Scientist: The target is the iron-sulfur cluster assembly protein CyaY from Pseudomonadota: MDEATFLVAAEATMQQLEAAIEMAAEAADVDVDIDLQAGGVLQLTFEDDSQIIINRHAVAREIWVAARSGGFHFRPEGNQWRGTRDGQDLWSMLTTLISQQVGTTLKLIR

The starting minibinder is: SSELEKKIFKLMKKMFPIFRKIQEEEESPDSDSEESKKKIKKYIKMYEKLDKKLDKLAEELKKEENQ

In silico complex, binder last:
Amino acid sequence: MDEATFLVAAEATMQQLEAAIEMAAEAADVDVDIDLQAGGVLQLTFEDDSQIIINRHAVAREIWVAARSGGFHFRPEGNQWRGTRDGQDLWSMLTTLISQQVGTTLKLIR
Amino acid sequence: SSELEKKIFKLMKKMFPIFRKIQEEEESPDSDSEESKKKIKKYIKMYEKLDKKLDKLAEELKKEENQ
């Protein structure tokens, strides 16, 4: 995948994640500060000031997620984003990370 | 546990501004210059170093929680 195509796909994904996380947090009645920076970084801040940071790396052609449990890297595979180490879906991983951070199950609807 | 979590928290606070600097430099009118390319490359290396450190701290935290 070339860089321009990657950036378009990553930007669309970041916007979808922002909306889905906002909806899931509202549905679960949890406070999450959701801040999508101009086309590149989605920052989640929780009540205890802990964070999950989701960003795109154009050079690597990857979406990177930083959380208390580590750094996770995802590459495009068809219409999906798959973990480079374990093949886990980006949306499934974020569901797990956010649910762990808030202490209740959140459902991200794609 | 608490000490490792504080280290992870501080590390993640450092990572966010570095990535923002990369984005701002890539969007500048001068982004194709040699000076700009050197800045971007330096920031990417800084971010990658912090990302590897995050993995190490997270692994230590996981080991601590499993014992």
């Amino acid at each position: 995948m070339d860089e321009a195509t990657f950036l378009v796909a990553a930007e669309a994904t970041m916007q979808q994640l922002e909306a889905a996380i906002e909806m899931a947090a509202e549905a679960a009645d949890v406070d999450v500060d959701i801040d999508l920076q101009a086309g590149g970084v989605l920052q989640l801040t929780f009540e205890d000031d802990s964070q999950i940071i989701i960003n795109r790396h154009a050079v690597a052609r990857e979406i990177w997620v930083a959380a208390r449990s580590g750094g996770f890297h995802f590459r495009p595979e068809g219409n999906q984003w798959r973990g480079t180490r374990d093949g886990q879906d980006l949306w499934s991983m974020l569901t797990t990370l956010i649910s762990q951070q808030v202490g209740t199950t959140l459902k991200l609807i794609r | 546990s608490s000490e490792l979590e504080k280290k992870i928290f501080k590390l993640m606070k450092k990572m966010f501004p570095i990535f923002r600097k990369i984005q701002e430099e890539e969007e500048s009118p001068d982004s194709d210059s040699e000076e700009s390319k050197k800045k971007i490359k330096k920031y990417i290396k800084m971010y990658e170093k912090l990302d590897k450190k995050l993995d190490k701290l997270a692994e230590e935290l996981k080991k601590e929680e499993n014992q």

Colleague: All the structures and outcomes we discuss are computed predictions rather than measurements.

Scientist: What does the binder mutant p.Phe9Pro/p.Glu27Asp/p.Ile44Ser/p.Tyr47Trp do? Phe9 rests on target Asp49 and Ser50, Glu27 grazes Ala38, and Ile44 meets Val59. Tyr47 hydrogen-bonds to target Asn55 and contacts His57 and Trp64.

Colleague: Predicted binding hardly changes, so the starting design remains the incumbent. Pro9 and Asp27 have no stable contacts, Ser44 hydrogen-bonds to target His57, and Trp47 keeps only Trp64. Gains and losses may cancel.

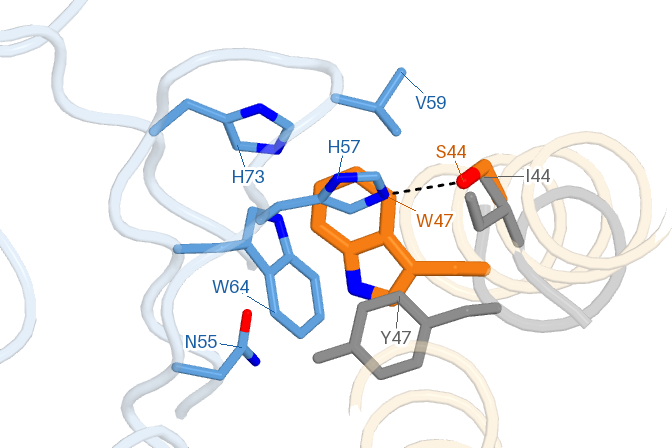
Binder p.Tyr47Trp/p.Ile44Ser, old side chains gray and new ones orange, with target Asn55, His57, Val59 and Trp64 in blue. Throughout, dashed lines are the polar contacts of just the one model drawn; the description keeps to bonds found in a majority of the models.

Scientist: And p.Phe9Lys, replacing the ring against target Asp49 and Ser50?

Colleague: It is predicted to boost binding and is carried forward. Lys9 still contacts target Ser50 and hydrogen-bonds to the Asp48 backbone, though binder Phe19 loses target His57. A flexible, positive side chain probably suits this acidic patch better than a hydrophobic ring.

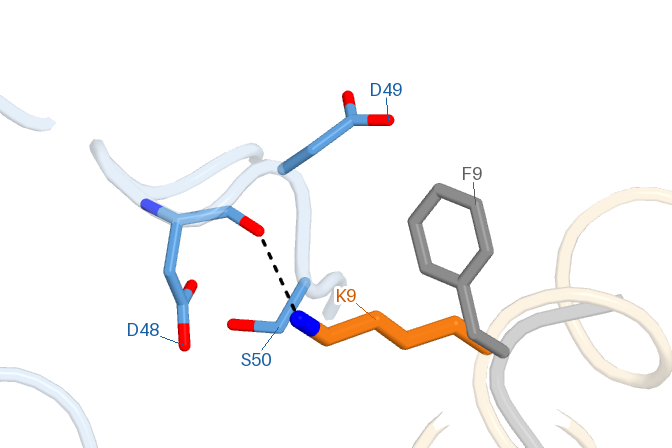
Binder p.Phe9Lys beside target Asp48, Asp49 and Ser50.

Scientist: What about p.Glu27Asp alone, where the glutamate only brushes target Ala38?

Colleague: The calculation is indifferent, and Glu27 stays. Aspartate keeps the charge and only skims target Ala38 and Arg56, perhaps too lightly to matter.

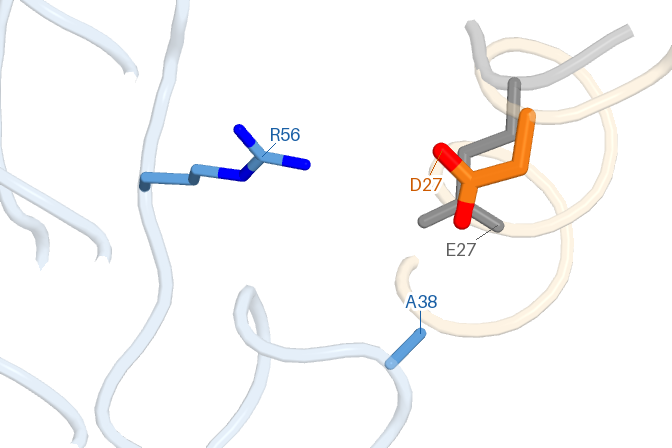
Binder p.Glu27Asp near target Ala38 and Arg56.

Scientist: Met12, in the binder's first helix, lies against target Gln51, Ile53, Ala66 and Ala67. How does p.Met12Ile fare?

Colleague: The calculation favors it, making it the incumbent. Ile12 keeps those contacts except Ala66, which binder Met15 picks up, while binder Leu61 gains target Arg68. The stiffer, branched side chain may fit these strands while letting its neighbors settle closer.

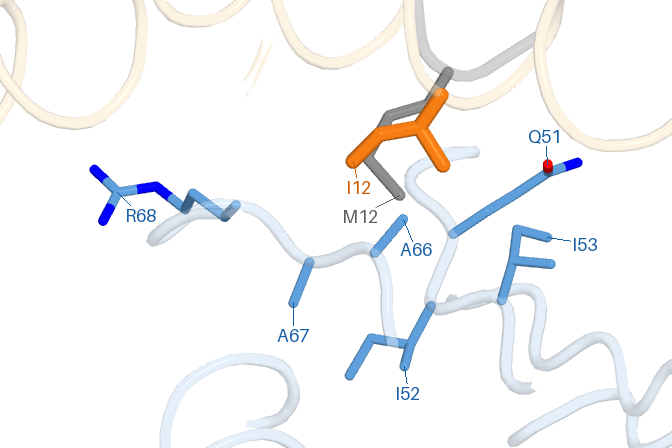
Binder p.Met12Ile against target Gln51, Ile53, Ala66 and Ala67.

Scientist: Further along that helix, Phe19 contacts target Val41 and Asn55. What happens with p.Phe19Ala?

Colleague: This mutation is predicted to boost binding greatly, and it is kept. Alanine reaches the same partners. Binder Gln23 shifts from target Gly39 to Gly40, and binder Tyr47 now leans on Asn55 instead of hydrogen-bonding to it. Since a methyl group suffices, the ring was probably too bulky for the helix to sit comfortably.

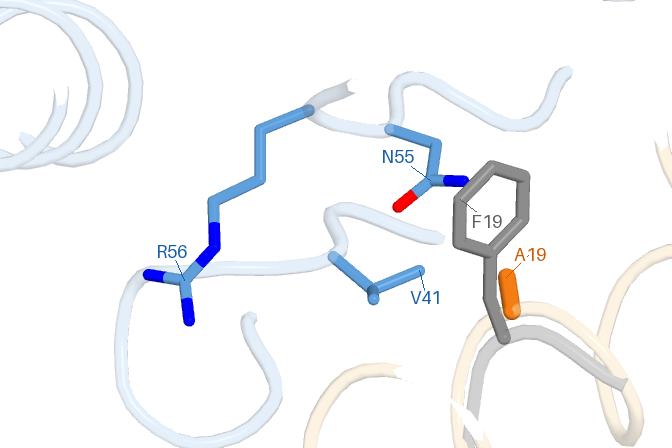
Binder p.Phe19Ala facing target Val41, Asn55 and Arg56.

Scientist: And p.Gln23Asn? The glutamine hydrogen-bonds to the backbone of target Gln37 and Ala38 and touches Gly40 and Val41.

Colleague: Predicted binding is similar, so Gln23 remains. The shorter amide hydrogen-bonds to target Asn55 and Arg56 and rests against Arg56, while binder Tyr47 loses Asn55. One polar arrangement seems to replace a comparable one.

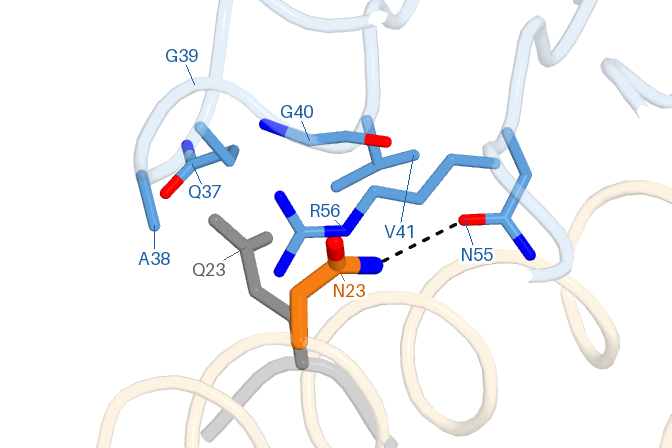
Binder p.Gln23Asn among target Gln37, Ala38, Asn55 and Arg56.

Scientist: In the binder's second helix, Asp55 hydrogen-bonds to the target's Gly71 backbone and forms a salt bridge with Arg85. What does p.Asp55Gln do?

Colleague: It comes out about level and is not adopted. Glutamine keeps the backbone bond without the salt bridge, suggesting that the charge pair adds little.

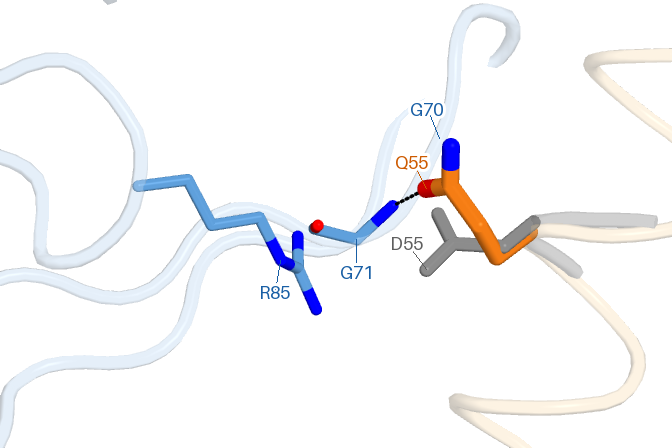
Binder p.Asp55Gln near target Gly71 and Arg85.

Scientist: How about p.Asp51Glu? The aspartate contacts target Trp64 and hydrogen-bonds to His73.

Colleague: The calculation has no real preference, so the incumbent stands. The longer Glu51 keeps that bond and trades target Trp64 for packing against Gly71 and His73. Binder Arg20 and Ile22 gain contacts while Tyr47 and Glu48 lose some, possibly an even exchange.

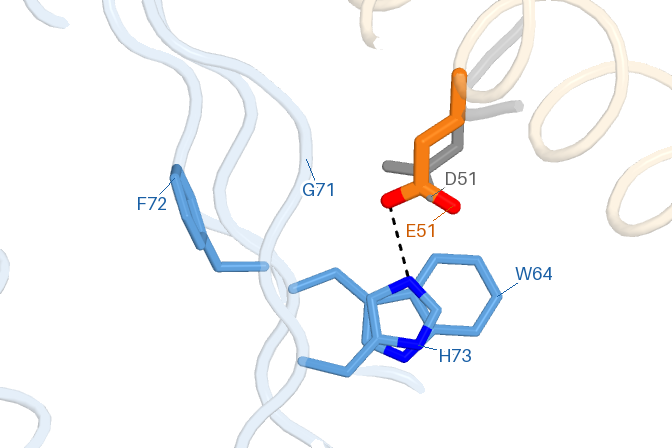
Binder p.Asp51Glu beside target Trp64, Gly71 and His73.

Scientist: Binder Arg20 only grazes target Gln37 and Val41. Does p.Arg20His matter?

Colleague: Not appreciably in the prediction, and Arg20 stays. Histidine lies against target Gln37 and hydrogen-bonds to it, but that bond may only repay the cost of displacing water.

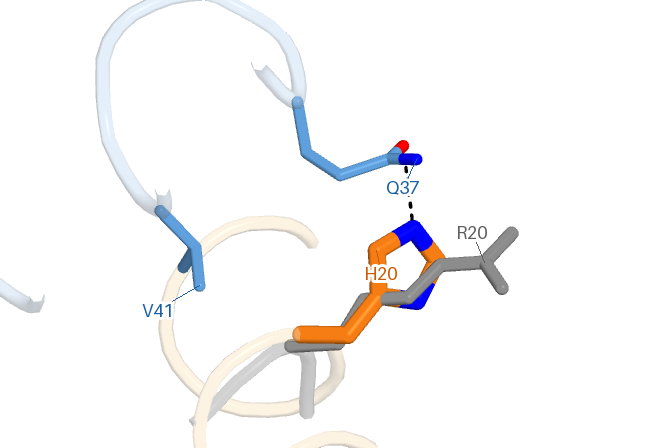
Binder p.Arg20His near target Gln37 and Val41.

Scientist: What of p.Leu54Met, where the second helix's leucine sits on target Ala66 and Gly70?

Colleague: It is predicted to diminish binding and is dropped. Methionine keeps both partners, but binder Glu48 loses its hydrogen bond to target His57, and binder Asp51 loses Trp64. Binder Tyr47 returns from packing against Asn55 to hydrogen-bonding with it. The longer, flexible chain may seat this helix less well.

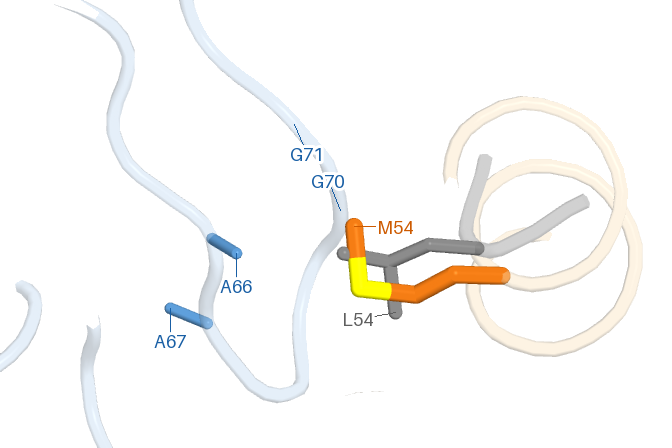
Binder p.Leu54Met against target Ala66 and Gly70.

Scientist: Binder Tyr47 leans on target Asn55 and Trp64. What follows from p.Tyr47His?

Colleague: Modelled binding holds steady, and tyrosine is retained. Histidine contacts only target Trp64, as tryptophan did in the earlier combination, so several kinds of ring may serve.

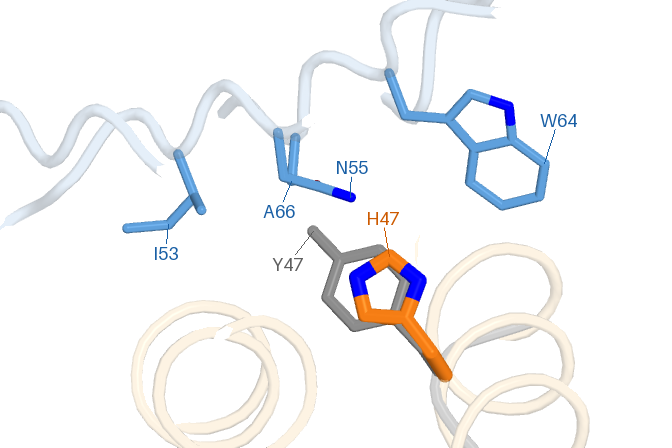
Binder p.Tyr47His beside target Asn55 and Trp64.

Scientist: And p.Asp55His, replacing the aspartate that links the target's Gly71 backbone and Arg85?

Colleague: It roughly ties with the incumbent, which stays. Histidine preserves the backbone bond and rests against target Arg85. As with glutamine, the negative charge looks dispensable.

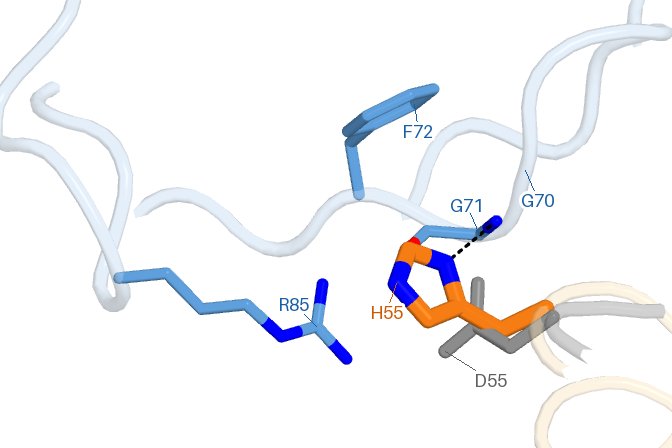
Binder p.Asp55His near target Gly71 and Arg85.

Scientist: What does p.Leu54Val do at the leucine's contact with target Ala66 and Gly70?

Colleague: This mutant is disfavored by the calculation, so Leu54 remains. Valine only brushes target Ala67 and Gly70. Binder Tyr47, Glu48 and Asp51 change contacts as they did with methionine, although Arg20 gains target Val41. With both longer and shorter replacements disfavored, leucine's particular shape probably matters.

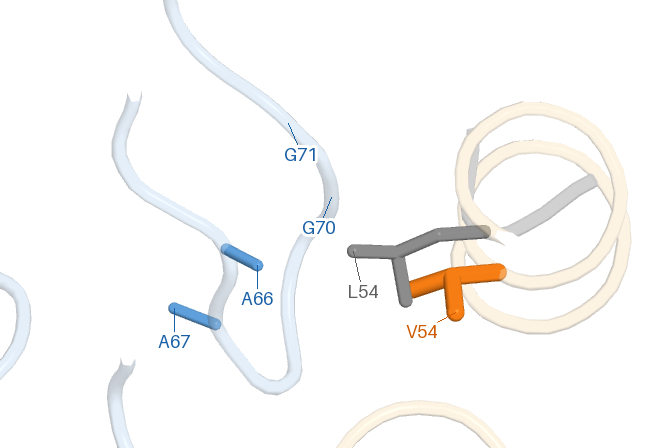
Binder p.Leu54Val facing target Ala66, Ala67 and Gly70.

Scientist: Binder Lys13 forms a salt bridge with target Asp49. How does p.Lys13Arg compare?

Colleague: Expected binding is much the same, and lysine stays. Arginine hydrogen-bonds to the target's Asp49 backbone instead, so either positive residue seems acceptable here.

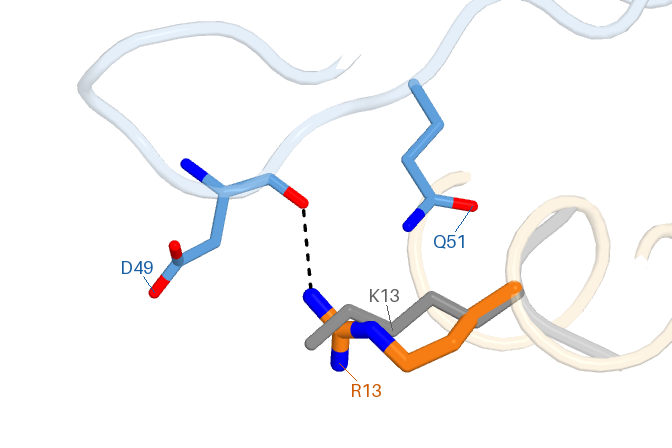
Binder p.Lys13Arg beside target Asp49 and Gln51.

Scientist: Consider p.Glu27Asp/p.Ile44Thr/p.Asp51Glu/p.Glu60Lys. In the incumbent, Glu27 forms a salt bridge with target Arg56, Ile44 touches target His57, Asp51 engages target Trp64 and His73, and Glu60 has no stable partner.

Colleague: Together they are predicted to boost binding, and all are kept. Asp27 holds the salt bridge, though near the like-charged target Glu11. Thr44 adds a hydrogen bond to His57, Glu51 lies against Gly71 and His73 with its His73 bond intact, and Lys60 has no lasting contact.

Elsewhere, binder Lys9 gains a salt bridge with target Asp48, Arg20 meets target Val41, and Ile22 meets target His57. Binder Tyr47 loses Asn55, and Glu48 its bond to His57. Threonine's hydroxyl may help, but no single mutation can take the credit: p.Glu27Asp and p.Asp51Glu were each neutral earlier, and the others never appear alone.

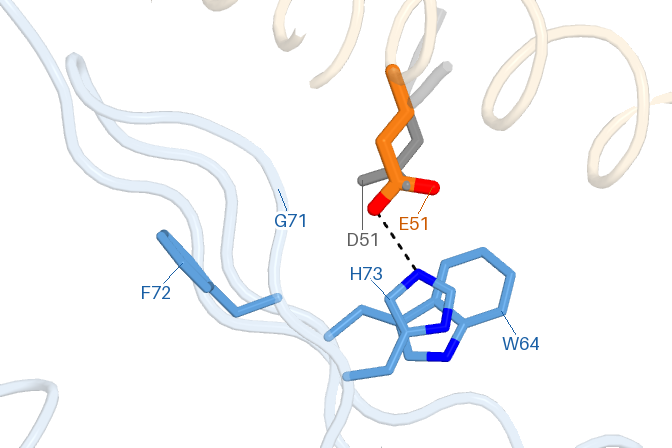
Binder p.Asp51Glu, within the combined mutant, beside target Trp64, Gly71 and His73.

Scientist: Binder Glu65 forms a salt bridge with target Arg68. What about reversing its charge with p.Glu65Arg?

Colleague: The prediction scarcely moves, and Glu65 stays. Arg65 puts a positive charge near target Arg68, binder Lys9 trades its Asp48 salt bridge for contact with Asp49, and binder Ile12 loses Ile53. These contacts do not explain why the change is tolerated.

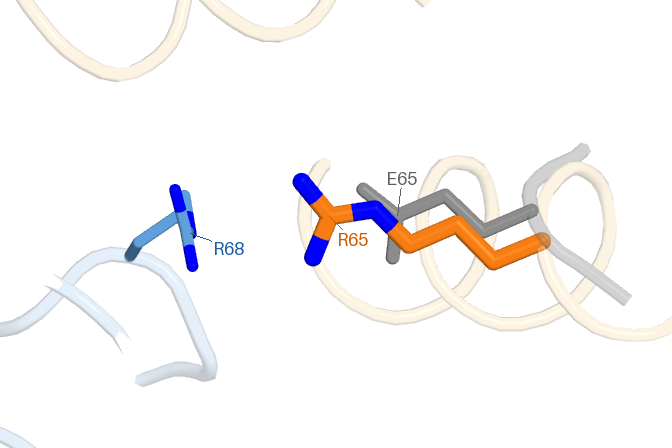
Binder p.Glu65Arg near target Arg68.

Scientist: Which design is best overall?

Colleague: The one carrying p.Phe9Lys/p.Met12Ile/p.Phe19Ala/p.Glu27Asp/p.Ile44Thr/p.Asp51Glu/p.Glu60Lys. The calculation strongly favors it over the start and models its interface confidently.

Its sequence is: SSELEKKIKKLIKKMFPIARKIQEEEDSPDSDSEESKKKIKKYTKMYEKLEKKLDKLAEKLKKEENQ

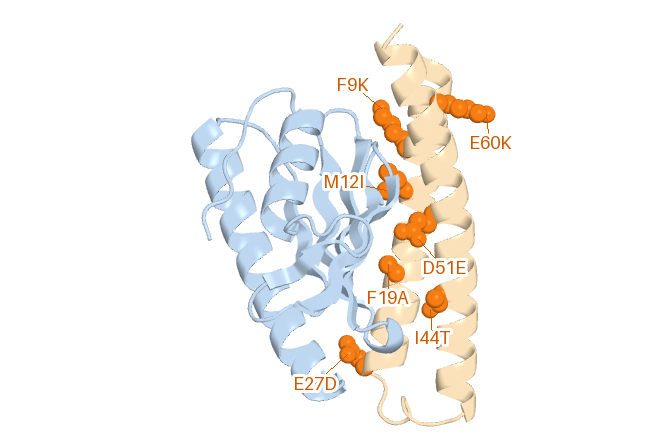
The whole final complex, with the target pale blue, the binder pale orange and side chains that differ from the start as orange spheres.

Scientist: So what does this target want from a binder?

Colleague: On the binder's first helix, the predictions favor compact hydrophobic residues against the target's strands: isoleucine at 12 and, above all, alanine at 19. Between them, Phe16 covers target Gln37, Val41, Gln43 and Ile53, though it is never varied. Positive side chains at binder positions 9 and 13 suit target Asp48 and Asp49.

On the second helix, they favor leucine at 54 over target Ala66 and Gly70. They accept different rings at 47 against target Trp64, and different polar residues at 55 that reach the Gly71 backbone. Binder Thr44 and Glu51, bonding to target His57 and His73, are favored only as part of a combination.

The predictions argue against phenylalanine at binder positions 9 and 19, methionine at 12, and methionine or valine at 54. They also caution against counting on an added hydrogen bond alone, since shape appears to matter more on this surface.